# Nanobody variants against a ketosteroid isomerase-related protein

The binder covered a mostly helical surface of a ketosteroid isomerase-related protein from Actinomycetes, where two stretches of helix and a short loop present a mixture of charged, polar and nonpolar side chains. All structures and outcomes described here were predicted by computation and assessed at the interface, not measured.

Target sequence: MTTPVVSELDPVTERIASRFITAVEQADFDTILNEIYAPDAVIWHNNDNVCIGPTENIRVLTWLHSVVTDLRYEDVRRLPTPNGYVQQHTLRAVTPAGDPIEVHACFVVTIENGRIVRLDEYLDKAASRPLDPYRPTA

Starting nanobody (VHH, 118 residues): QVQLQESGGGLVQAGGSLRLSCTTSGFTNIEFSVSWFRQAPGEEREFVGRILVLIGKTRYADSVKGRFTISRDNAKNTFYLQMNSLKTEDTAVYYCAALDYLTATFYWGQGTQVTVSS

Backbone model:
């Protein structure tokens, strides 16, 4: 039987990866900005094909936490890469209407000097549609 | 320019209560956190608790959980740290701090002394 986290990372990279998703789950954005992201980090998602920096990424995460409850990463698997790691997971949460969110996704993370410098996330855009009514308007 | 000012420190007997205030000014948005830290002489600065201003979500260090509460007075841009059931080990200089998520800039207050006597 597999465990909730199945990882082949070295301990240093494992700590970064584990601290990152714990901080996201707990809305510990201070740790993300000050300790985990490099100041010039680039975050990209396939669903909008946009590159953003750390501060705009935190605005997105703040919005997400303002809408959903019980945000968590489940079924986590990690594989090393030459410059970081790949993580597969299911992101789960509950909307204000009580609808479950279940988004299967994958991060490709590049680490330099102990900090995330690039995060590319591939996710099932259709699975995030229950969030659409709550998105900020332009 | 962003400014933070603590007040409300003082001397209190063990088992007593005290409320600290952190008045904020100069923020142009609500996407920031306010945190309380403390530092006893000869020790490292220790996280006490944090509130995410936009969503009101709070988090506390294990050593103070259940005894300390952070709250907000929206009308005056003031954040409170209510400290109940105080212990002599709570003696420290207490600092409020803010992180502006838009700019990733961190701001500190000057600190206020809390002394808990037995």

Numbering is sequential along each chain and follows no antibody scheme. In the starting model, the binder's CDR1 met target D30 and R59, CDR2 spanned target D28 to D30 and T62 to S66, and CDR3 lay against target F29, D30, L33 and I58. Each round mutated the best design so far.

## 1. L52F

According to the prediction, the L52F variant bound worse than the starting design. Binder L52 in CDR2 had rested against target F29, and the variant could not be placed reliably. The larger, rigid ring may have fitted poorly in the space that leucine occupied.

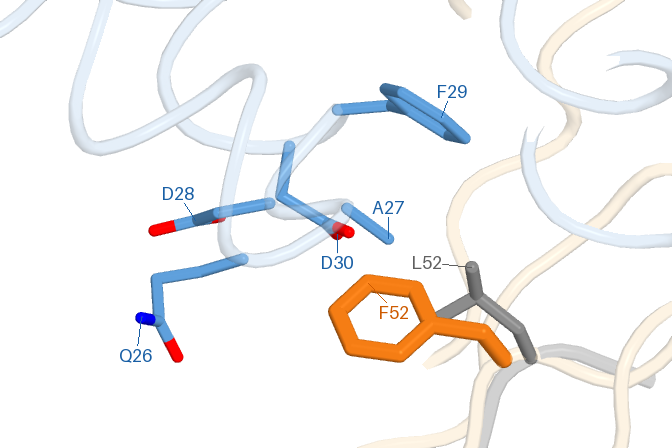
L52F near target D28, F29 and D30, with the old side chain gray, the new one orange and target residues blue. Only one of the repeated predictions is pictured each time, with dashes for its possible hydrogen bonds; only those that persist from model to model count as bonds in the text.

## 2. R50K and T103Q

With R50K and T103Q in place, the modelled binder appeared to underperform the starting design. Binder R50 in CDR2 had formed salt bridges with target D28 and D30, while T103 in CDR3 only grazed target T55. No dependable pose emerged. Disturbed charge pairing was a plausible cause, but this round could not separate the mutations.

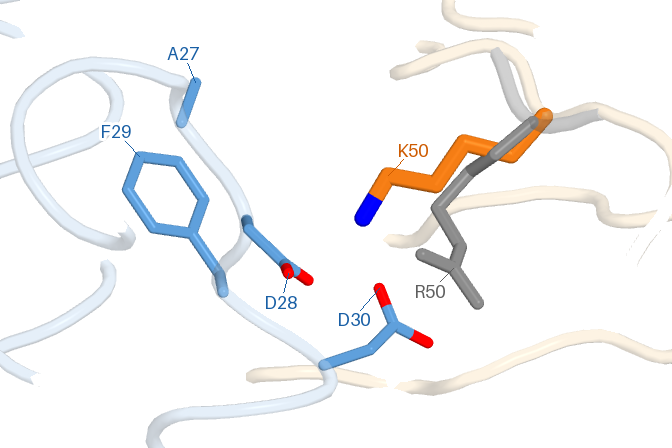
R50K laid onto the earlier design's pose, near target D28 and D30.

## 3. K57L and Y101M

For K57L with Y101M, predicted binding weakened relative to the starting design. Binder K57 in CDR2 had hydrogen-bonded to target H65. Binder Y101 in CDR3 had nestled against target F29, L33 and I58 and hydrogen-bonded to D30. The variant's placement was uncertain, but both replacements removed hydrogen-bonding groups, so either could have contributed.

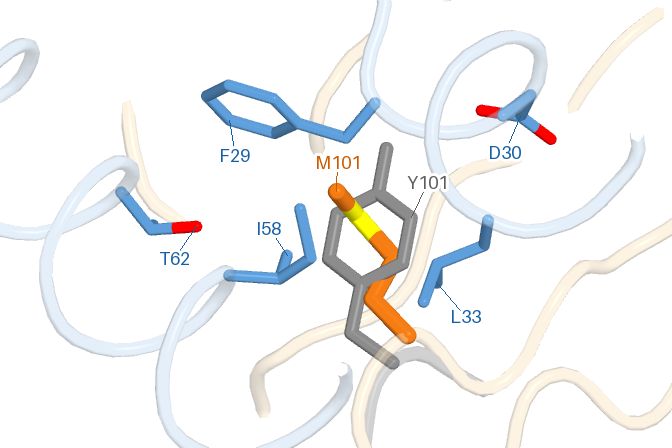
Y101M superposed on the earlier pose, beside target F29, D30, L33 and I58.

## 4. Y101K

The Y101K variant was predicted to bind worse than the starting design, and its position on the target was unresolved. Lysine could in principle pair with target D30, but its flexible chain probably could not replace an aromatic ring against target F29, L33 and I58.

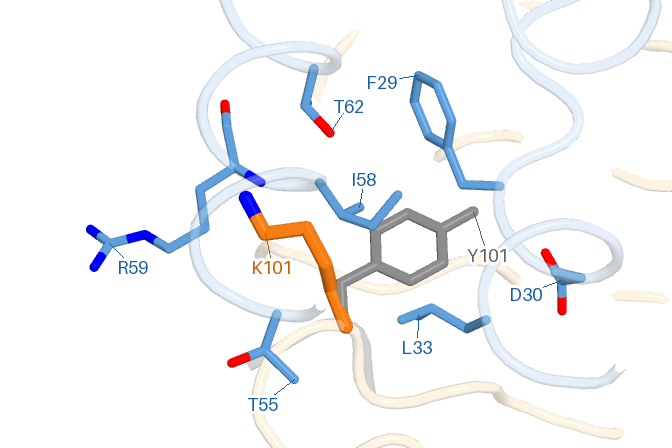
Y101K laid onto the earlier pose, among target F29, D30, L33 and I58.

## 5. E31F

With E31F in place, the binder was predicted to outbind the starting design by a wide margin, and the mutation was carried forward. Binder E31 in CDR1 had lain against target R59 and formed a salt bridge with it. F31 gave up that bridge but packed against target T55, I58 and R59. Meanwhile, binder Y101 lost its contact with target I58 and gained a backbone hydrogen bond to target T55. Covering this helix face with a ring was apparently worth more than the charge pair.

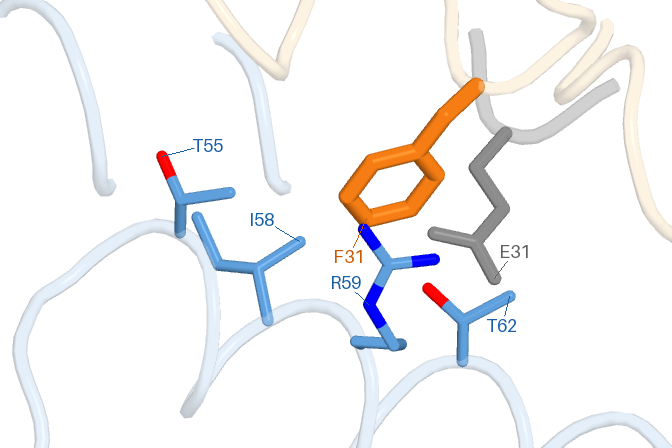
E31F beside target T55, I58, R59 and T62.

## 6. F31V

For F31V, predicted binding weakened sharply relative to the best design so far, and no reliable complex was obtained. Valine is also nonpolar, but was probably too short to span target T55, I58 and R59 as phenylalanine had.

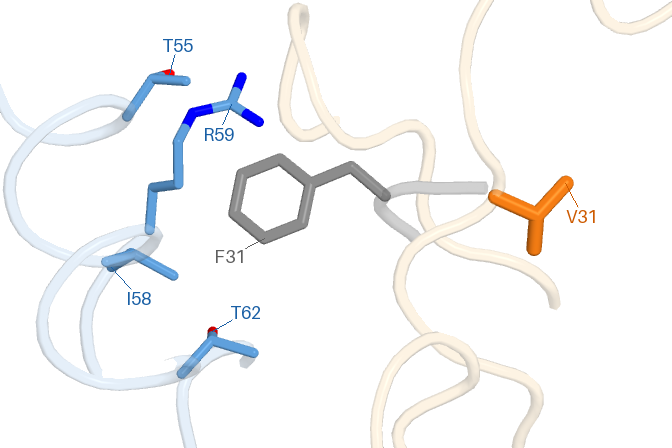
F31V superposed on the earlier pose, near target T55, I58, R59 and T62.

## 7. I55S

According to the prediction, the I55S variant bound far worse than the best design so far. Binder I55 in CDR2 had leaned on target T62, H65 and S66. The new contacts were uncertain, but small, polar serine presumably left this stretch of helix poorly covered.

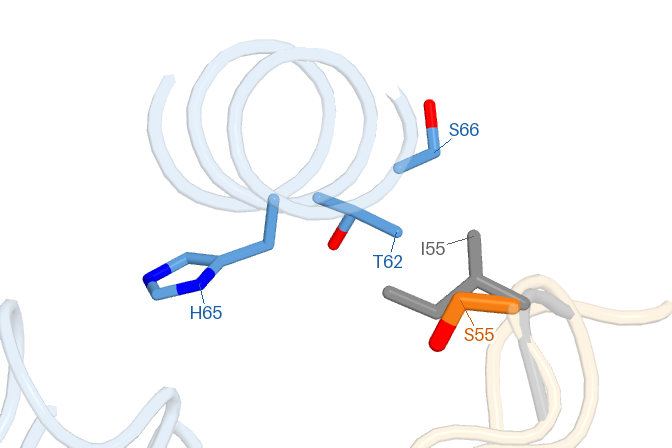
I55S laid onto the earlier pose, beside target T62, H65 and S66.

## 8. S33N and F106N

With S33N and F106N in place, the modelled binder fell far short of the best design so far. Binder S33 in CDR1 had hydrogen-bonded to target D30, which F106 in CDR3 only brushed. The variant lacked a trustworthy pose. A longer side chain at position 33 may have spoiled the hydrogen bond, although this round did not isolate that effect.

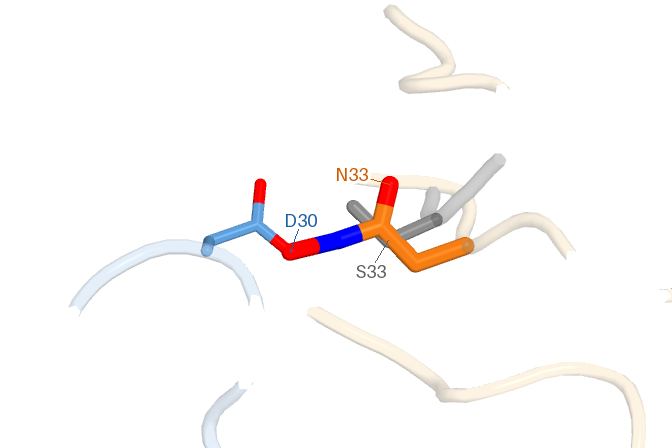
S33N next to target D30.

## 9. L52D

For L52D, computed binding was much weaker than for the best design so far, with no clear docking arrangement. Aspartate replaced leucine's nonpolar contact with target F29 by a negative charge near target D28 and D30. Together with L52F, this suggested that the position needed both nonpolar character and a suitable shape.

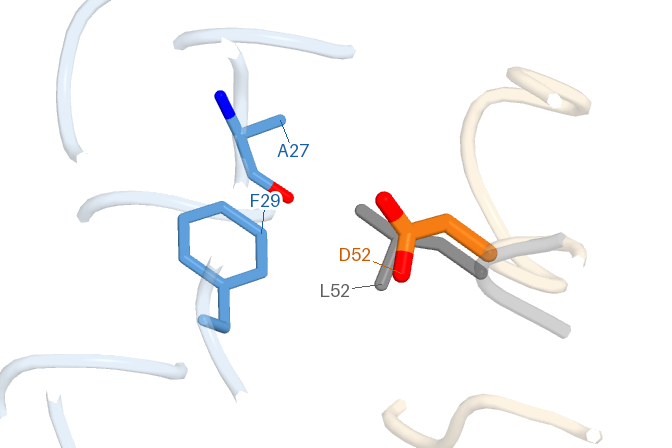
L52D near target A27 and F29.

## 10. I55L and Y101R

The variant carrying I55L and Y101R was predicted to bind far worse than the best design so far, and could not be positioned with confidence. I55L altered the branching of the side chain facing target T62, H65 and S66. Y101R removed the ring against target F29 and L33, along with the hydroxyl available to D30. The loss could not be assigned to either mutation alone.

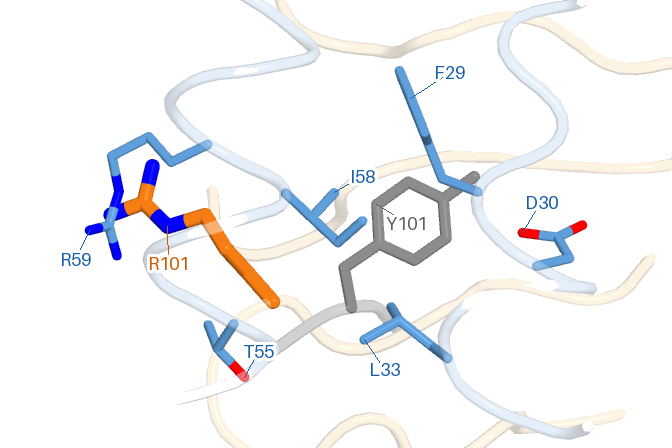
Y101R among target F29, D30, L33 and T55.

## 11. L102V and T105K

With L102V and T105K in place, the binder was expected to outbind the best design so far, and both CDR3 mutations were kept. Binder V102 only skimmed target T55 and R59, as leucine had, and position 105 made no lasting target contact before or after. Binder Y101 lost its packing against target L33. These contacts did not explain the gain, and neither mutation could be credited separately.

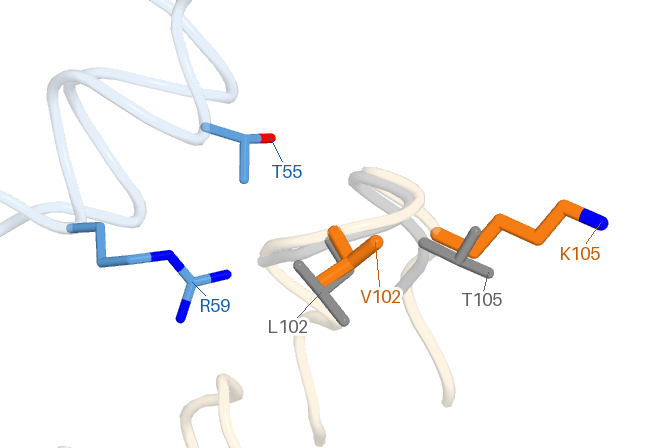
L102V and T105K, shown with target T55 and R59.

## 12. R50K and L54T

For R50K with L54T, predicted binding dropped steeply relative to the best design so far, and the pose was poorly defined. Binder R50 had bridged target D28 and D30, whereas L54, also in CDR2, scarcely reached target T62. R50K was thus the likelier cause, though an effect of L54T could not be excluded.

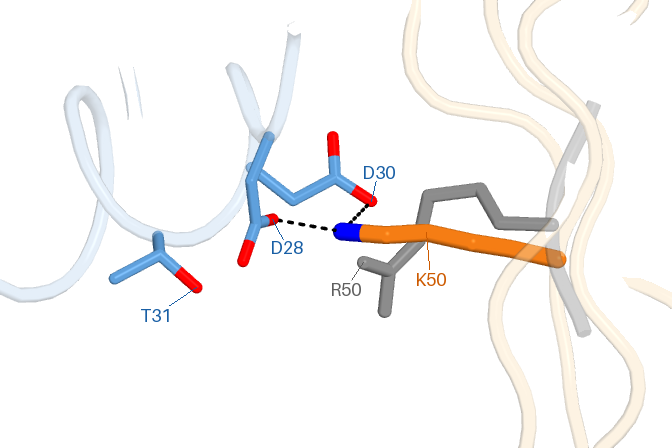
R50K near target D28, D30 and T31.

## 13. F106N

According to the prediction, the F106N variant bound better than the best design so far, and the mutation was retained. Binder F106 had no persistent target contact, whereas N106 hydrogen-bonded to target N34, probably extending the interface with a well-matched amide. This pointed to S33N as the liability in round 8, although the background had since changed.

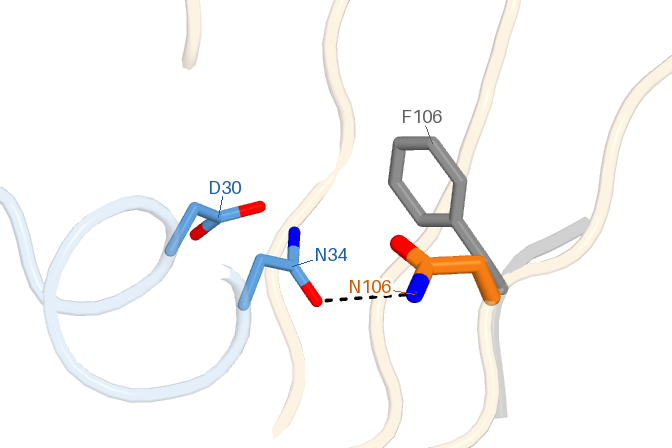
F106N beside target D30 and N34.

## 14. L99R

With L99R in place, the modelled binder appeared to greatly underperform the best design so far. Binder L99 in CDR3 had sat against target D30 and L33. R99 instead hydrogen-bonded to target N34, and the hydrogen bonds from binder S33 to target D30 and from binder N106 to target N34 disappeared. The long, charged side chain seemed both to sacrifice packing and to disturb its neighbours.

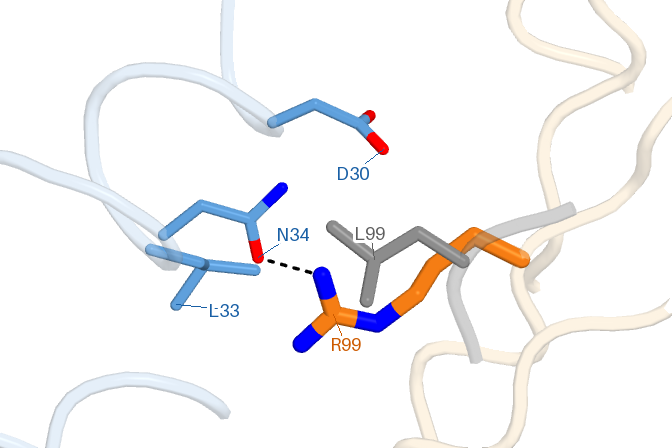
L99R near target D30, L33 and N34.

## 15. K57Y

For K57Y, computed binding weakened greatly relative to the best design so far. Binder K57 had run alongside target A27 and hydrogen-bonded to H65, while Y57 made only glancing contact with H65. The stiff ring probably could not follow the path of the flexible lysine.

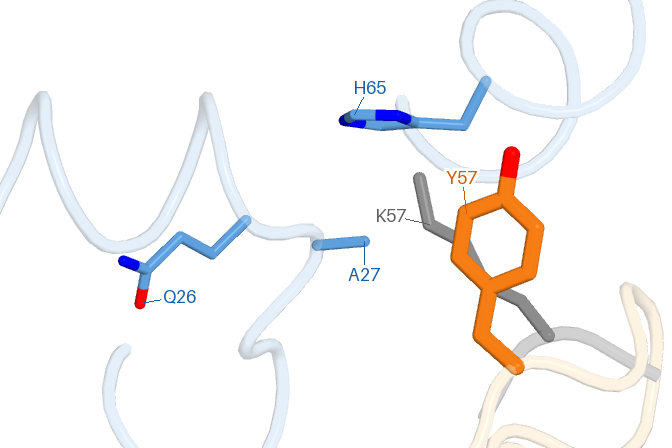
K57Y with target Q26, A27 and H65.

## 16. R50K and R59Y

The variant with binder mutations R50K and R59Y was predicted to bind far worse than the best design so far. K50 kept the salt bridge to target D30 and hydrogen-bonded to the backbone of target A27. Binder R59 in CDR2 had packed and paired with target D28, but Y59 lay against A27 instead. Binder F31 also lost contact with target T62. Leaving target D28 without its salt bridges may have been the pair's main cost.

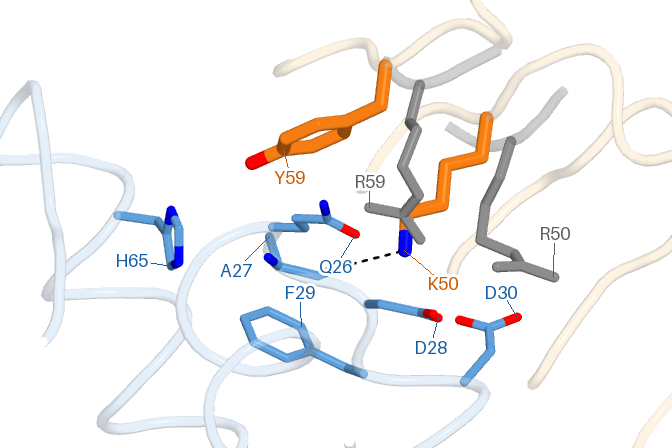
Binder R50K and R59Y near target A27, D28 and D30.

## 17. R50K

With R50K alone in place, the binder was predicted to fall far below the best design so far. K50 still formed salt bridges with target D28 and D30 but lacked arginine's packing against D30. Charge alone therefore seemed insufficient, and the broad, flat guanidinium group probably fitted these carboxylates better. The same mutation may have contributed to the losses in rounds 2, 12 and 16.

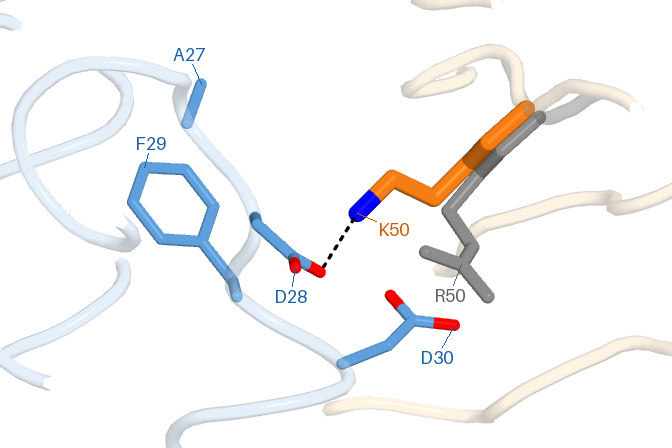
R50K beside target A27, D28, F29 and D30.

## The best design and what the target favored

The best design overall came from round 13 and carried E31F, L102V, T105K and F106N. It was predicted to bind far better than the starting design, and its interface was modelled with confidence.

Final sequence: QVQLQESGGGLVQAGGSLRLSCTTSGFTNIFFSVSWFRQAPGEEREFVGRILVLIGKTRYADSVKGRFTISRDNAKNTFYLQMNSLKTEDTAVYYCAALDYVTAKNYWGQGTQVTVSS

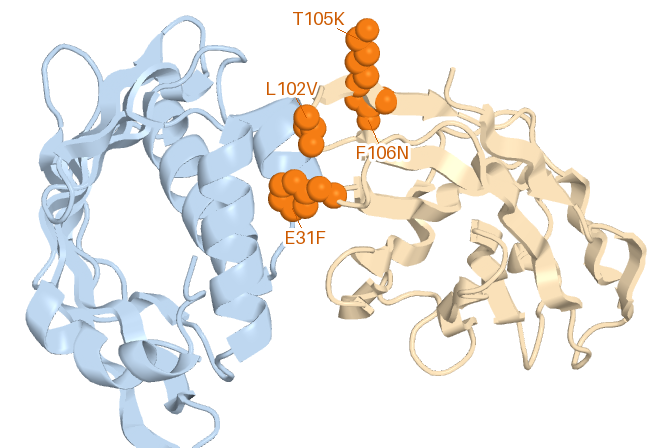
The whole final complex, with the target pale blue, the binder pale orange and side chains that differ from the start as orange spheres.

Around target D28 and D30, the predictions favored arginines at binder positions 50 and 59 and a small hydrogen-bonding serine at 33, although 33 and 59 were changed only alongside other mutations. On the helices, they favored an aromatic ring at binder 31 across target T55, I58, R59 and T62, leucines at 52 and 99 against target F29 and L33 respectively, and isoleucine at 55 against target T62, H65 and S66. Binder Y101 combined ring packing with hydrogen bonding, while binder K57 and N106 supplied polar partners for target H65 and N34.

The predictions disfavored lysine in place of binder R50, small side chains at 31 or 55, aromatic rings at 52 or 57, and charged residues at 31, 52, 99 or 101. Even replacements that preserved charge or nonpolar character lowered predicted binding, which suggested that this surface required the shape of a side chain to match as well as its chemistry.